# Nanobody variants against indolepyruvate oxidoreductase subunit IorB

The nanobody covered a mixed surface on IorB, a subunit of an archaeal indolepyruvate oxidoreductase. The site comprised a glycine-rich loop leading into a helix, a loop rich in proline and isoleucine, and a stretch of helix and loop where nonpolar side chains lay beside an arginine. All structures and binding outcomes described here were computed, and none came from an experiment.

Target sequence: MKYNIQLVGVGGQGVLLASTVLGNAAVSEGLEVAMSEVHGMAQRGGSVQCSVRFGHEIYSPLIPAGGADLLLGFEPAETLRNITSVSQNSFIITNTSPIIPISVSIGQGVYPPLDEILDALRSVNEKVIAIDATARAIEAGRAITANAVLIGAIAAVKGFPLSRQRVLDALLDAVPTKAQDVNIRAFDLGYNEVKDR

Starting nanobody sequence: EVQLLESGGGLVQPGGSLRLSCAASGFTERGYFSSWVRQAPGKGPEWVSGINDNSGVTYYADSVKGRFTISRDNSKNTLYLQMNSLRAEDTAVYYCAKELLDNEYGDDEEYRGQGTLVTVSS

A model of the two together, with the target as the first chain:
Amino acid sequence: MKYNIQLVGVGGQGVLLASTVLGNAAVSEGLEVAMSEVHGMAQRGGSVQCSVRFGHEIYSPLIPAGGADLLLGFEPAETLRNITSVSQNSFIITNTSPIIPISVSIGQGVYPPLDEILDALRSVNEKVIAIDATARAIEAGRAITANAVLIGAIAAVKGFPLSRQRVLDALLDAVPTKAQDVNIRAFDLGYNEVKDR
Amino acid sequence: EVQLLESGGGLVQPGGSLRLSCAASGFTERGYFSSWVRQAPGKGPEWVSGINDNSGVTYYADSVKGRFTISRDNSKNTLYLQMNSLRAEDTAVYYCAKELLDNEYGDDEEYRGQGTLVTVSS
């Protein structure tokens, strides 16, 4: 079996952390893992892309066009920008909290309305799940845990091959001990939002 | 040096209004989440409202929805809380807080001001 995840967002949202958590969870299940990160584009405000592939006979992190089983977007416009990575059978999970580029903030660009982004995603793919990860993180206790919400959401995707507990354990190993309780709550909120879809 | 300075507290009658301000200085242009947190006498802290400094998306505790409005003036780097229809249970010290949302490399920055007292009493 092989499972391909494309993670996208803006620098500083925890895209790298999430890809590391998923890769470590796959290793803990005895799977082979290949990962790619666009680290040079990870400066604040810039696009970030990570790929995580795991399973058997994995020797390249490269995901061909249409080859992602799951596209996780930390930022809605970045999700849409990467739509060519999925097929009609892929899952798309997108955060709904935008990161407004500096060019838009000073009047030199336009950020598309969320409804237009979601409509465009749904025009290509049936399995689009939109989550306000910031709202769920606030419920958990801290807005900074929005990435844990999204990681929990991934763990609940139908047919996802890694166990919930392996993903959660990998998340807790990657966060400070004092932050473990809030990250558990955030993970659970994301998981519960997706598990029945 | 980062600094958060609250103002606008005072004594007000039930049903009245106040507007709190929080002047922020020394912060870099990073992805912060700004909040108002209040602490009533003898109680623990209670999160009231928040705003994403970048997107402007706002969030409210159920206890204040429809009565309080959070806003931000990016040009003055100032956070506001408009409090309407005030009640005795709104009496508290109100703190401005900022939390860095950058979790890529384990950054965990959280800042809180000195607070401003709001007393709602006949």
């Amino acid at each position: 079996m092989k499972y391909n995840i494309q993670l996208v967002g803006v620098g500083g949202q925890g895209v790298l952390l999430a890809s590391t958590v998923l890769g470590n969870a796959a290793v803990s299940e005895g799977l082979e893992v290949a990962m790619s990160e666009v680290h040079g584009m990870a400066q604040r405000g810039g696009s970030v892309q990570c790929s995580v592939r795991f399973g058997h006979e994995i020797y390249s992190p490269l995901i061909p066009a249409g080859g992602a089983d799951l596209l996780l977007g930390f930022e809605p416009a970045e999700t849409l920008r990467n739509i060519t990575s999925v097929s009609q059978n892929s899952f798309i999970i997108t955060n709904t909290s935008p990161i407004i580029p500096i060019s838009v903030s000073i009047g030199q660009g336009v950020y598309p309305p969320l409804d237009e982004i979601l409509d465009a995603l749904r025009s290509v793919n049936e399995k689009v799940i939109a989550i306000d990860a910031t709202a769920r993180a606030i419920e958990a206790g801290r807005a900074i845990t929005a990435n844990a919400v999204l990681i929990g959401a991934i763990a609940a995707v139908k047919g996802f091959p890694l166990s919930r507990q392996r993903v959660l354990d990998a998340l807790l190993d990657a966060v400070p001990t004092k932050a473990q309780d809030v990250n558990i709550r955030a993970f659970d909120l994301g998981y519960n939002e997706v598990k029945d879809r | 040096e980062v600094q958060l300075l609250e103002s606008g507290g005072g004594l007000v009658q039930p049903g009245g209004s106040l507007r709190l301000s929080c002047a922020a200085s020394g912060f870099t242009e990073r992805g912060y989440f700004s909040s108002w947190v209040r602490q009533a006498p003898g109680k623990g802290p209670e999160w009231v409202s928040g705003i994403n400094d970048n997107s402007g998306v706002t969030y409210y505790a159920d206890s204040v929805k429809g009565r309080f409005t959070i806003s931000r003036d990016n040009s003055k780097n100032t956070l506001y809380l408009q409090m309407n229809s005030l009640r005795a249970e709104d009496t508290a010290v109100y703190y401005c807080a900022k939390e860095l949302l950058d979790n890529e490399y384990g950054d965990d920055e959280e800042y809180r001001g000195q607070g401003t007292l709001v007393t709602v009493s006949s």

Residues were numbered sequentially along each chain, without an antibody numbering scheme. In the starting model, binder Phe33, Trp47 and Tyr59 gathered around target Ile138, while binder Asn54 hydrogen-bonded to the backbone of target Ile100. The binder's third complementarity-determining region (CDR3) spanned the target from the glycine-rich loop at Gly12 to Arg142 and Ile144. Each candidate carried a single substitution in the binder and was ranked against the running best, initially the starting nanobody.

## Gly106 to Gln

Changing Gly106 to Gln in CDR3 greatly improved the modelled interface. Glycine had made no persistent contact, whereas glutamine lay against target Ile144 and Thr145 and hydrogen-bonded to target Asn147 and Asn183. Its amide can both donate and accept hydrogen bonds, which probably suited these asparagines. Binder Glu104 and Tyr105 also gained contacts with target Leu17, although binder Asn103 lost its hydrogen bond to Asn147 and binder Asp108 its salt bridge to target Arg142. This candidate became the running best.

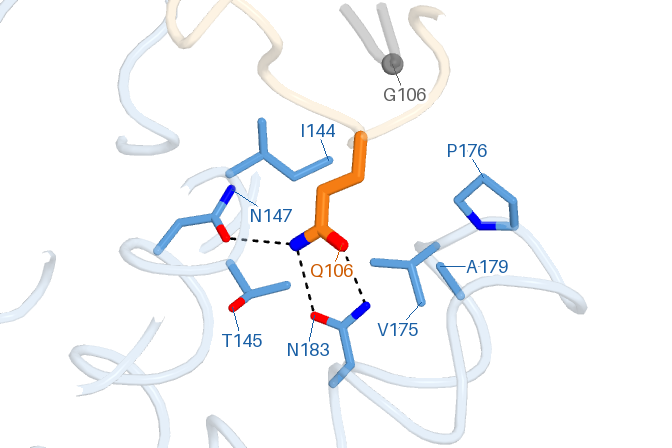
Gly106 to Gln near target Ile144, Thr145, Asn147 and Asn183, with the old binder overlaid on the new pose, the old residue in gray, the new in orange and the target's residues in blue. Dashes in these pictures mark polar contacts in a single prediction; a bond that most other predictions lack is treated as absent in the text.

## Asp102 to Gly

The CDR3 substitution Asp102 to Gly was expected to reduce affinity sharply. Aspartate had rested against target Arg44 and formed a salt bridge with it. Glycine only grazed target Gly12, Gln13, Gly14 and Ile144. Loss of the arginine contact, perhaps together with greater loop flexibility, was a plausible cause, and Asp102 was retained.

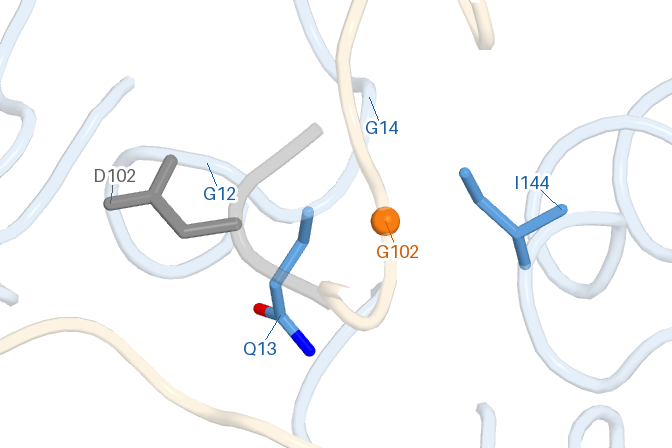
Asp102 to Gly beside target Gly12, Gln13, Gly14 and Ile144, with the old binder overlaid on the new pose.

## Asp102 to Pro

With Asp102 to Pro, the modelled interface deteriorated. Proline met target Ile144 and Ala146 instead of Arg44, and neighbouring binder Leu101 lost contact with target Ala143 and Ile144. New salt bridges from binder Asp108 and Glu110 to target Arg142 evidently did not compensate. Because rigid proline and flexible glycine both fell short, their shared loss of Arg44 seemed a better explanation than flexibility alone. The running best was unchanged.

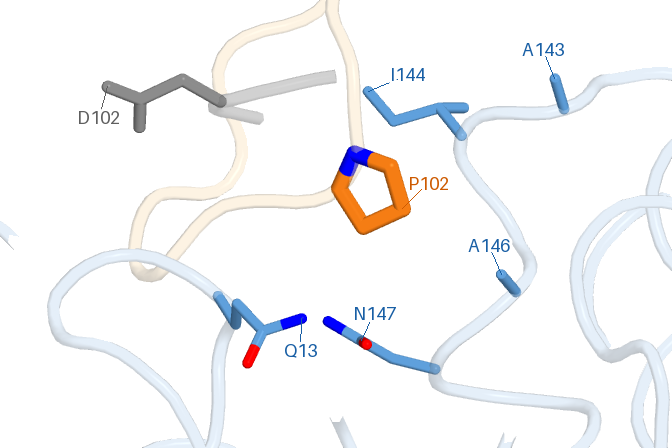
Asp102 to Pro near target Ala143, Ile144 and Ala146, with the old binder superposed on the new pose.

## Gln106 to Phe

Gln106 to Phe caused a large deterioration of the modelled interface. The ring kept contact with target Ile144 and reached target Pro176 and Ala179, but it could not reproduce the hydrogen bonds to target Asn147 and Asn183. Taken with the original glycine, this suggested that the site rewarded polar pairing more than simple filling of space. Gln106 stayed.

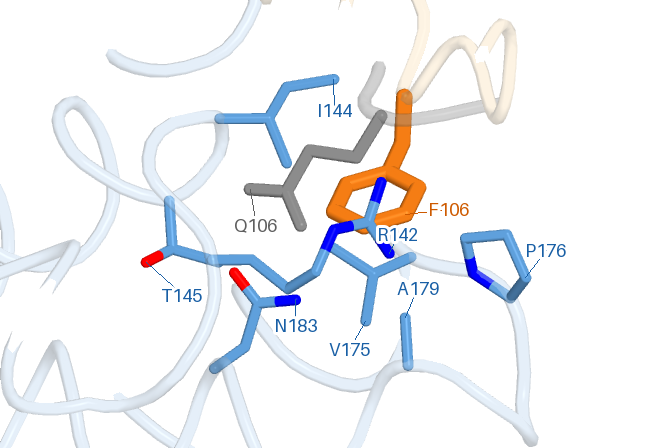
Gln106 to Phe among target Ile144, Thr145, Pro176, Ala179 and Asn183.

## Glu99 to Trp

A marked reduction in affinity was expected from Glu99 to Trp in CDR3. Glutamate had formed a salt bridge with target Arg142 and hydrogen bonds to the backbone of target Ala143 and Ile144. Tryptophan merely leaned on Ile144, and binder Leu101 lost its contacts with the same loop. Binder Glu110 gained a salt bridge to Arg142 without rescuing the candidate, which hinted that the backbone bonds mattered as well as charge. Glu99 was kept.

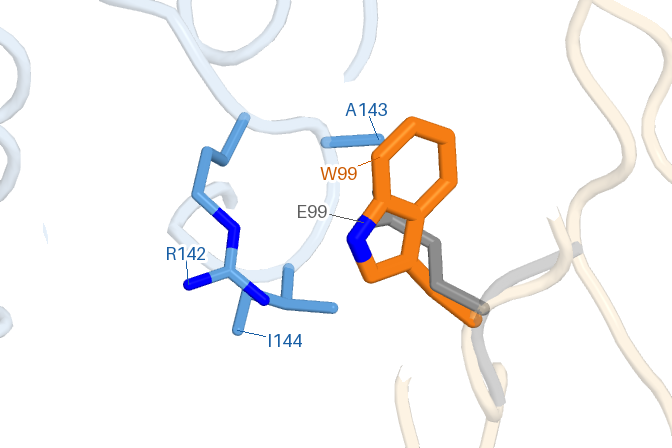
Glu99 to Trp against target Arg142, Ala143 and Ile144.

## Asp102 to Phe

Asp102 to Phe left predicted affinity essentially unchanged. The salt bridge disappeared, but the ring stayed against target Arg44 and added contacts with target Gly12 and Ile99, while binder Leu101 lost target Ala143 and Ile144. Aromatic faces can interact favorably with arginine. Across aspartate, glycine, proline and phenylalanine, reaching Arg44 therefore appeared more important than carrying a negative charge. With no advantage to the substitution, the running best retained aspartate.

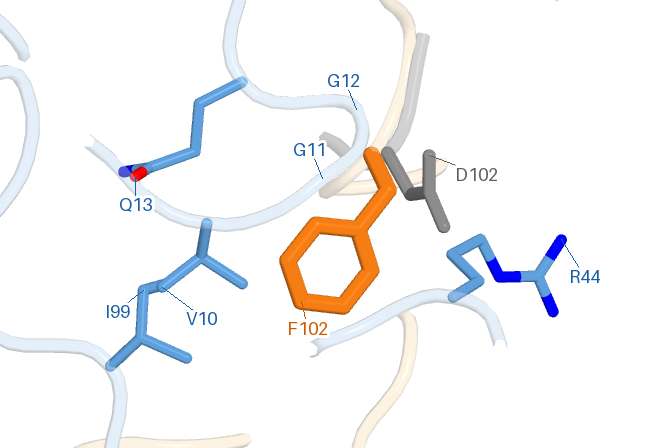
Asp102 to Phe beside target Gly12, Gln13, Arg44 and Ile99.

## Asn54 to Arg

On changing Asn54 to Arg in CDR2, the modelled interface deteriorated severely. Asparagine had fitted against target Ile99 and Ile100 and hydrogen-bonded to the Ile100 backbone. Arginine lost that bond and made only glancing contact with the isoleucines. A long, charged side chain was probably ill suited to this largely nonpolar loop. The model also brought binder Arg30 close to the like charge of target Arg44. The substitution was not carried forward.

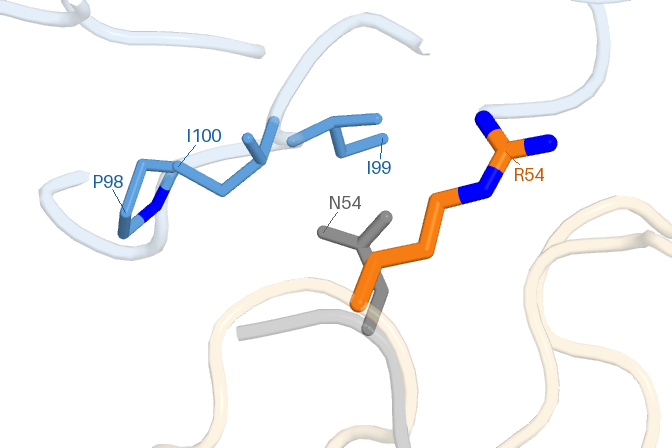
Asn54 to Arg next to target Pro98, Ile99 and Ile100.

## Tyr105 to His

Tyr105 to His, in CDR3, was expected to reduce affinity. Tyrosine had lain on target Leu17, in the helix following the glycine-rich loop, whereas histidine only brushed target Pro176. The smaller, more polar ring presumably covered the leucine less well. Binder Asn103 gained contacts with target Gln13, but these did not make up the difference, and the candidate was set aside.

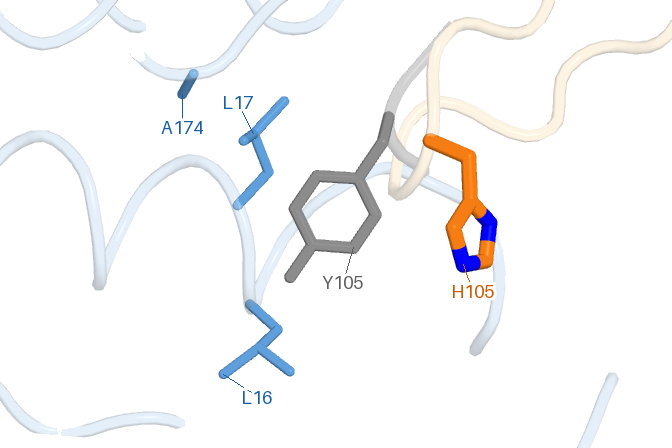
Tyr105 to His near target Leu16, Leu17 and Ala174.

## Phe33 to Val

After the CDR1 substitution Phe33 to Val, the modelled interface deteriorated greatly. Phenylalanine had spanned target Ile138 and Ala143. The valine variant could not be placed reliably on the target, so its contacts could not be interpreted. A short, branched side chain may have been unable to reach this nonpolar patch. Phe33 remained in place.

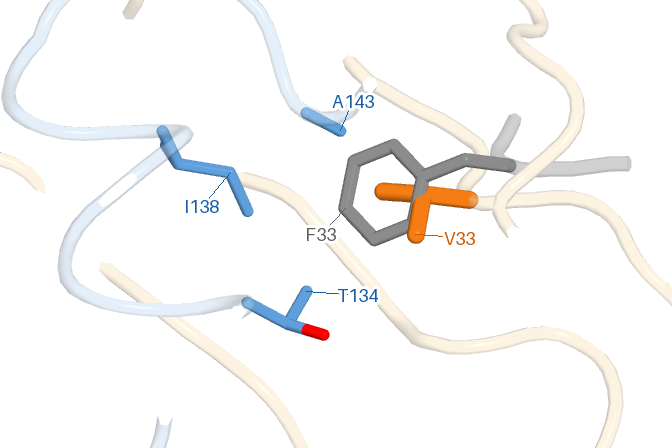
Phe33 to Val with target Thr134, Ile138 and Ala143.

## Tyr59 to Phe

Tyr59 to Phe in CDR2 was expected to reduce affinity substantially. Both rings contacted target Thr134, Ala135 and Ile138, so the local contacts did not explain the result. The tyrosine had hydrogen-bonded to target Ser97 in the starting model, but that bond was not evident in the running best. Farther away, binder Glu104 lost a backbone hydrogen bond to target Asn147. Tyrosine was retained, although the role of its hydroxyl remained uncertain.

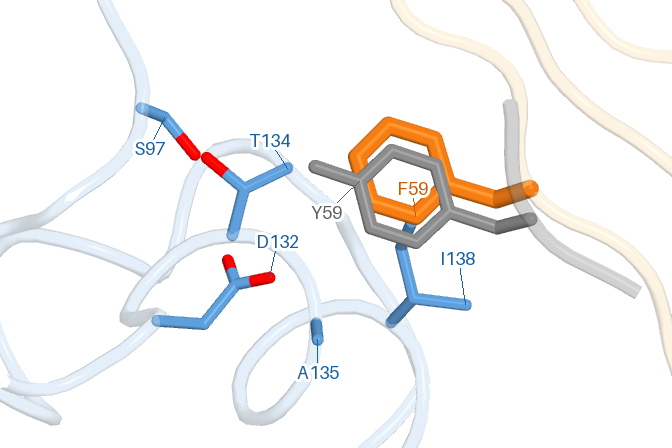
Tyr59 to Phe among target Ser97, Asp132, Thr134, Ala135 and Ile138.

## Tyr105 to Trp

With Tyr105 to Trp, the modelled interface improved. Where tyrosine had contacted only target Leu17, tryptophan extended across target Leu16, Leu17 and Thr20. Its broader ring probably buried more of this mostly nonpolar helical surface, consistent with the poorer result for histidine. Adjacent binder Glu104 also gained a hydrogen bond to the backbone of target Gly12. This candidate, carrying Trp105 and Gln106, became the running best.

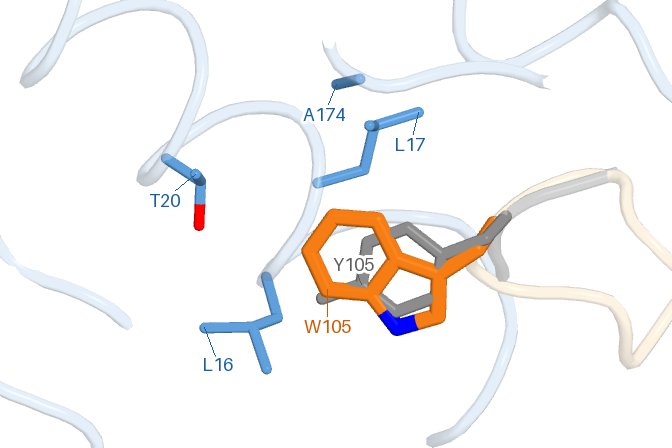
Tyr105 to Trp beside target Leu16, Leu17, Thr20 and Ala174.

## Asn54 to Ser

Asn54 to Ser brought a large reduction in expected affinity. Serine preserved the hydrogen bond to the backbone of target Ile100 but lost the close fit against Ile99 and Ile100. Binder Leu101 also lost contact with target Ile144. The hydrogen bond alone thus seemed insufficient: of the residues compared at position 54, only asparagine combined it with snug contact along the loop. Asn54 was again kept.

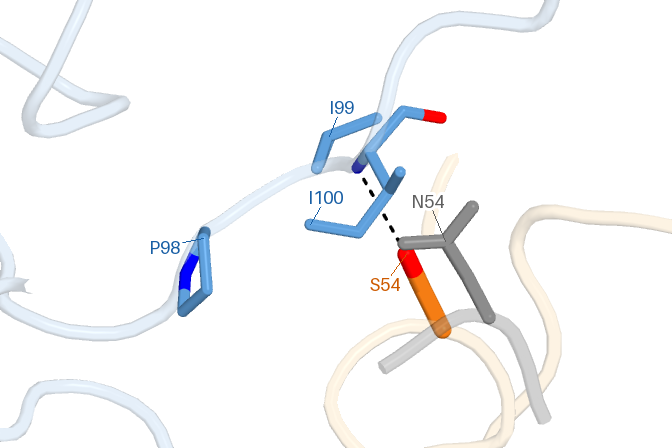
Asn54 to Ser alongside target Pro98, Ile99 and Ile100.

## Glu29 to Trp

The CDR1 substitution Glu29 to Trp was expected to reduce affinity. In the running best, glutamate formed a salt bridge with target Arg44, whereas tryptophan found no lasting partner. The change apparently gave up a charge pair and buried no target surface in return. It was not adopted.

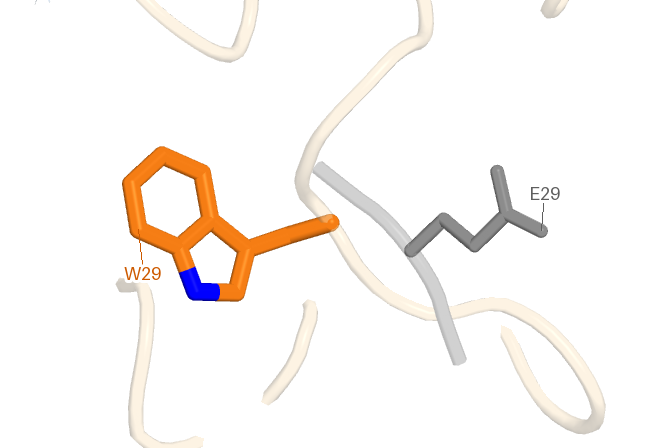
Glu29 to Trp, with the old binder overlaid on the new pose and no target residue near enough to be drawn.

## Trp105 to Met

When Trp105 was changed to Met, the modelled interface deteriorated. The contacts with target Leu16, Leu17 and Thr20 vanished, and methionine settled on no others. Binder Glu104 also lost hydrogen bonds to target Gly12 and Asn147. Hydrophobicity alone therefore seemed inadequate at position 105, where a broad, rigid ring may have both covered the helix and steadied its neighbour. Trp105 stayed.

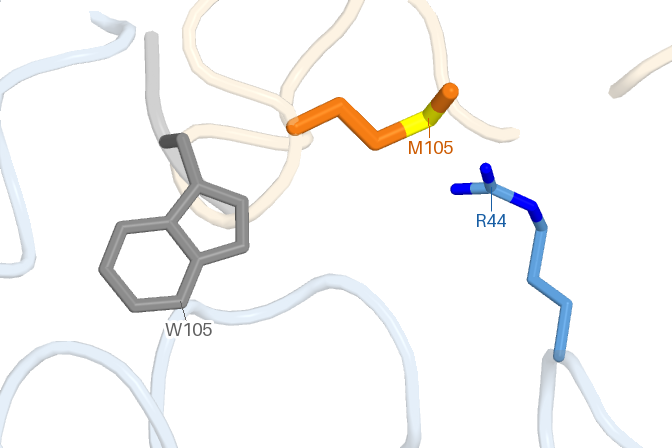
Trp105 to Met with target Arg44 drawn and the old binder superposed on the new pose.

## Glu110 to Tyr

Glu110 to Tyr in CDR3 was expected to enhance affinity. Glutamate had made only marginal contact with target Arg142 despite their opposite charges, whereas tyrosine rested against it. Binder Glu99 also gained close contact with Arg142 while keeping its salt bridge, although binder Gln106 lost contact with target Thr145. Since the arginine already had an acidic partner, an aromatic surface may have offered more than another carboxylate. The substitution was carried forward.

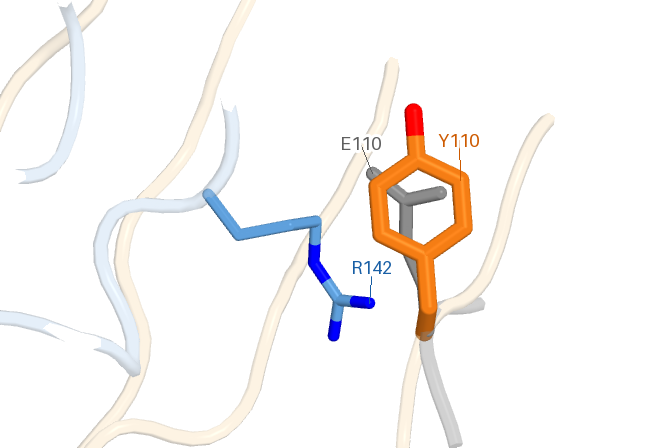
Glu110 to Tyr beside target Arg142.

## Tyr105 to Trp, Gly106 to Gln and Glu110 to Tyr together

The highest-ranked variant combined these three CDR3 substitutions. Its modelled interface was greatly improved over that of the starting nanobody and was predicted with confidence.

Final nanobody sequence: EVQLLESGGGLVQPGGSLRLSCAASGFTERGYFSSWVRQAPGKGPEWVSGINDNSGVTYYADSVKGRFTISRDNSKNTLYLQMNSLRAEDTAVYYCAKELLDNEWQDDEYYRGQGTLVTVSS

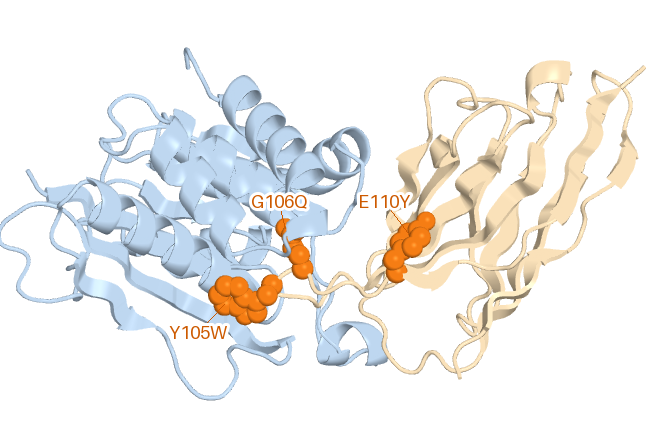
The whole final complex, with the target in pale blue, the binder in pale orange and the side chains of binder Trp105, Gln106 and Tyr110 as orange spheres.

## What the predictions favored in a binder to IorB

The predictions favored polar side chains matched to the target's exposed backbone and amide groups. Binder position 99 suited a glutamate that engaged target Arg142 and the backbone of Ala143 and Ile144. Position 106 suited a glutamine reaching target Asn147 and Asn183, and position 54 an asparagine that both fitted against the target Ile99–Ile100 loop and hydrogen-bonded to it. Binder Glu104 bonded to the target backbone from Gly12 to Leu17, where the start of a helix offers a natural site for a carboxylate, although this position was never varied.

Around these contacts, the models favored aromatic binder residues: Trp105 over target Leu16 and Leu17, Tyr110 against target Arg142, and Phe33 and Tyr59, with the untested Trp47, around target Ile138. Contact with target Arg44 also appeared useful, through glutamate at binder position 29 and either aspartate or phenylalanine at 102, though neither position showed a steady contact in the final model.

The predictions argued against large hydrophobic rings at binder positions 29, 99 and 106, glycine or proline at 102, and arginine or serine at 54. They likewise disfavored valine at 33, histidine or methionine at 105, and removal of the Tyr59 hydroxyl. Added bulk helped where it extended contact with the target without displacing a well-placed polar group.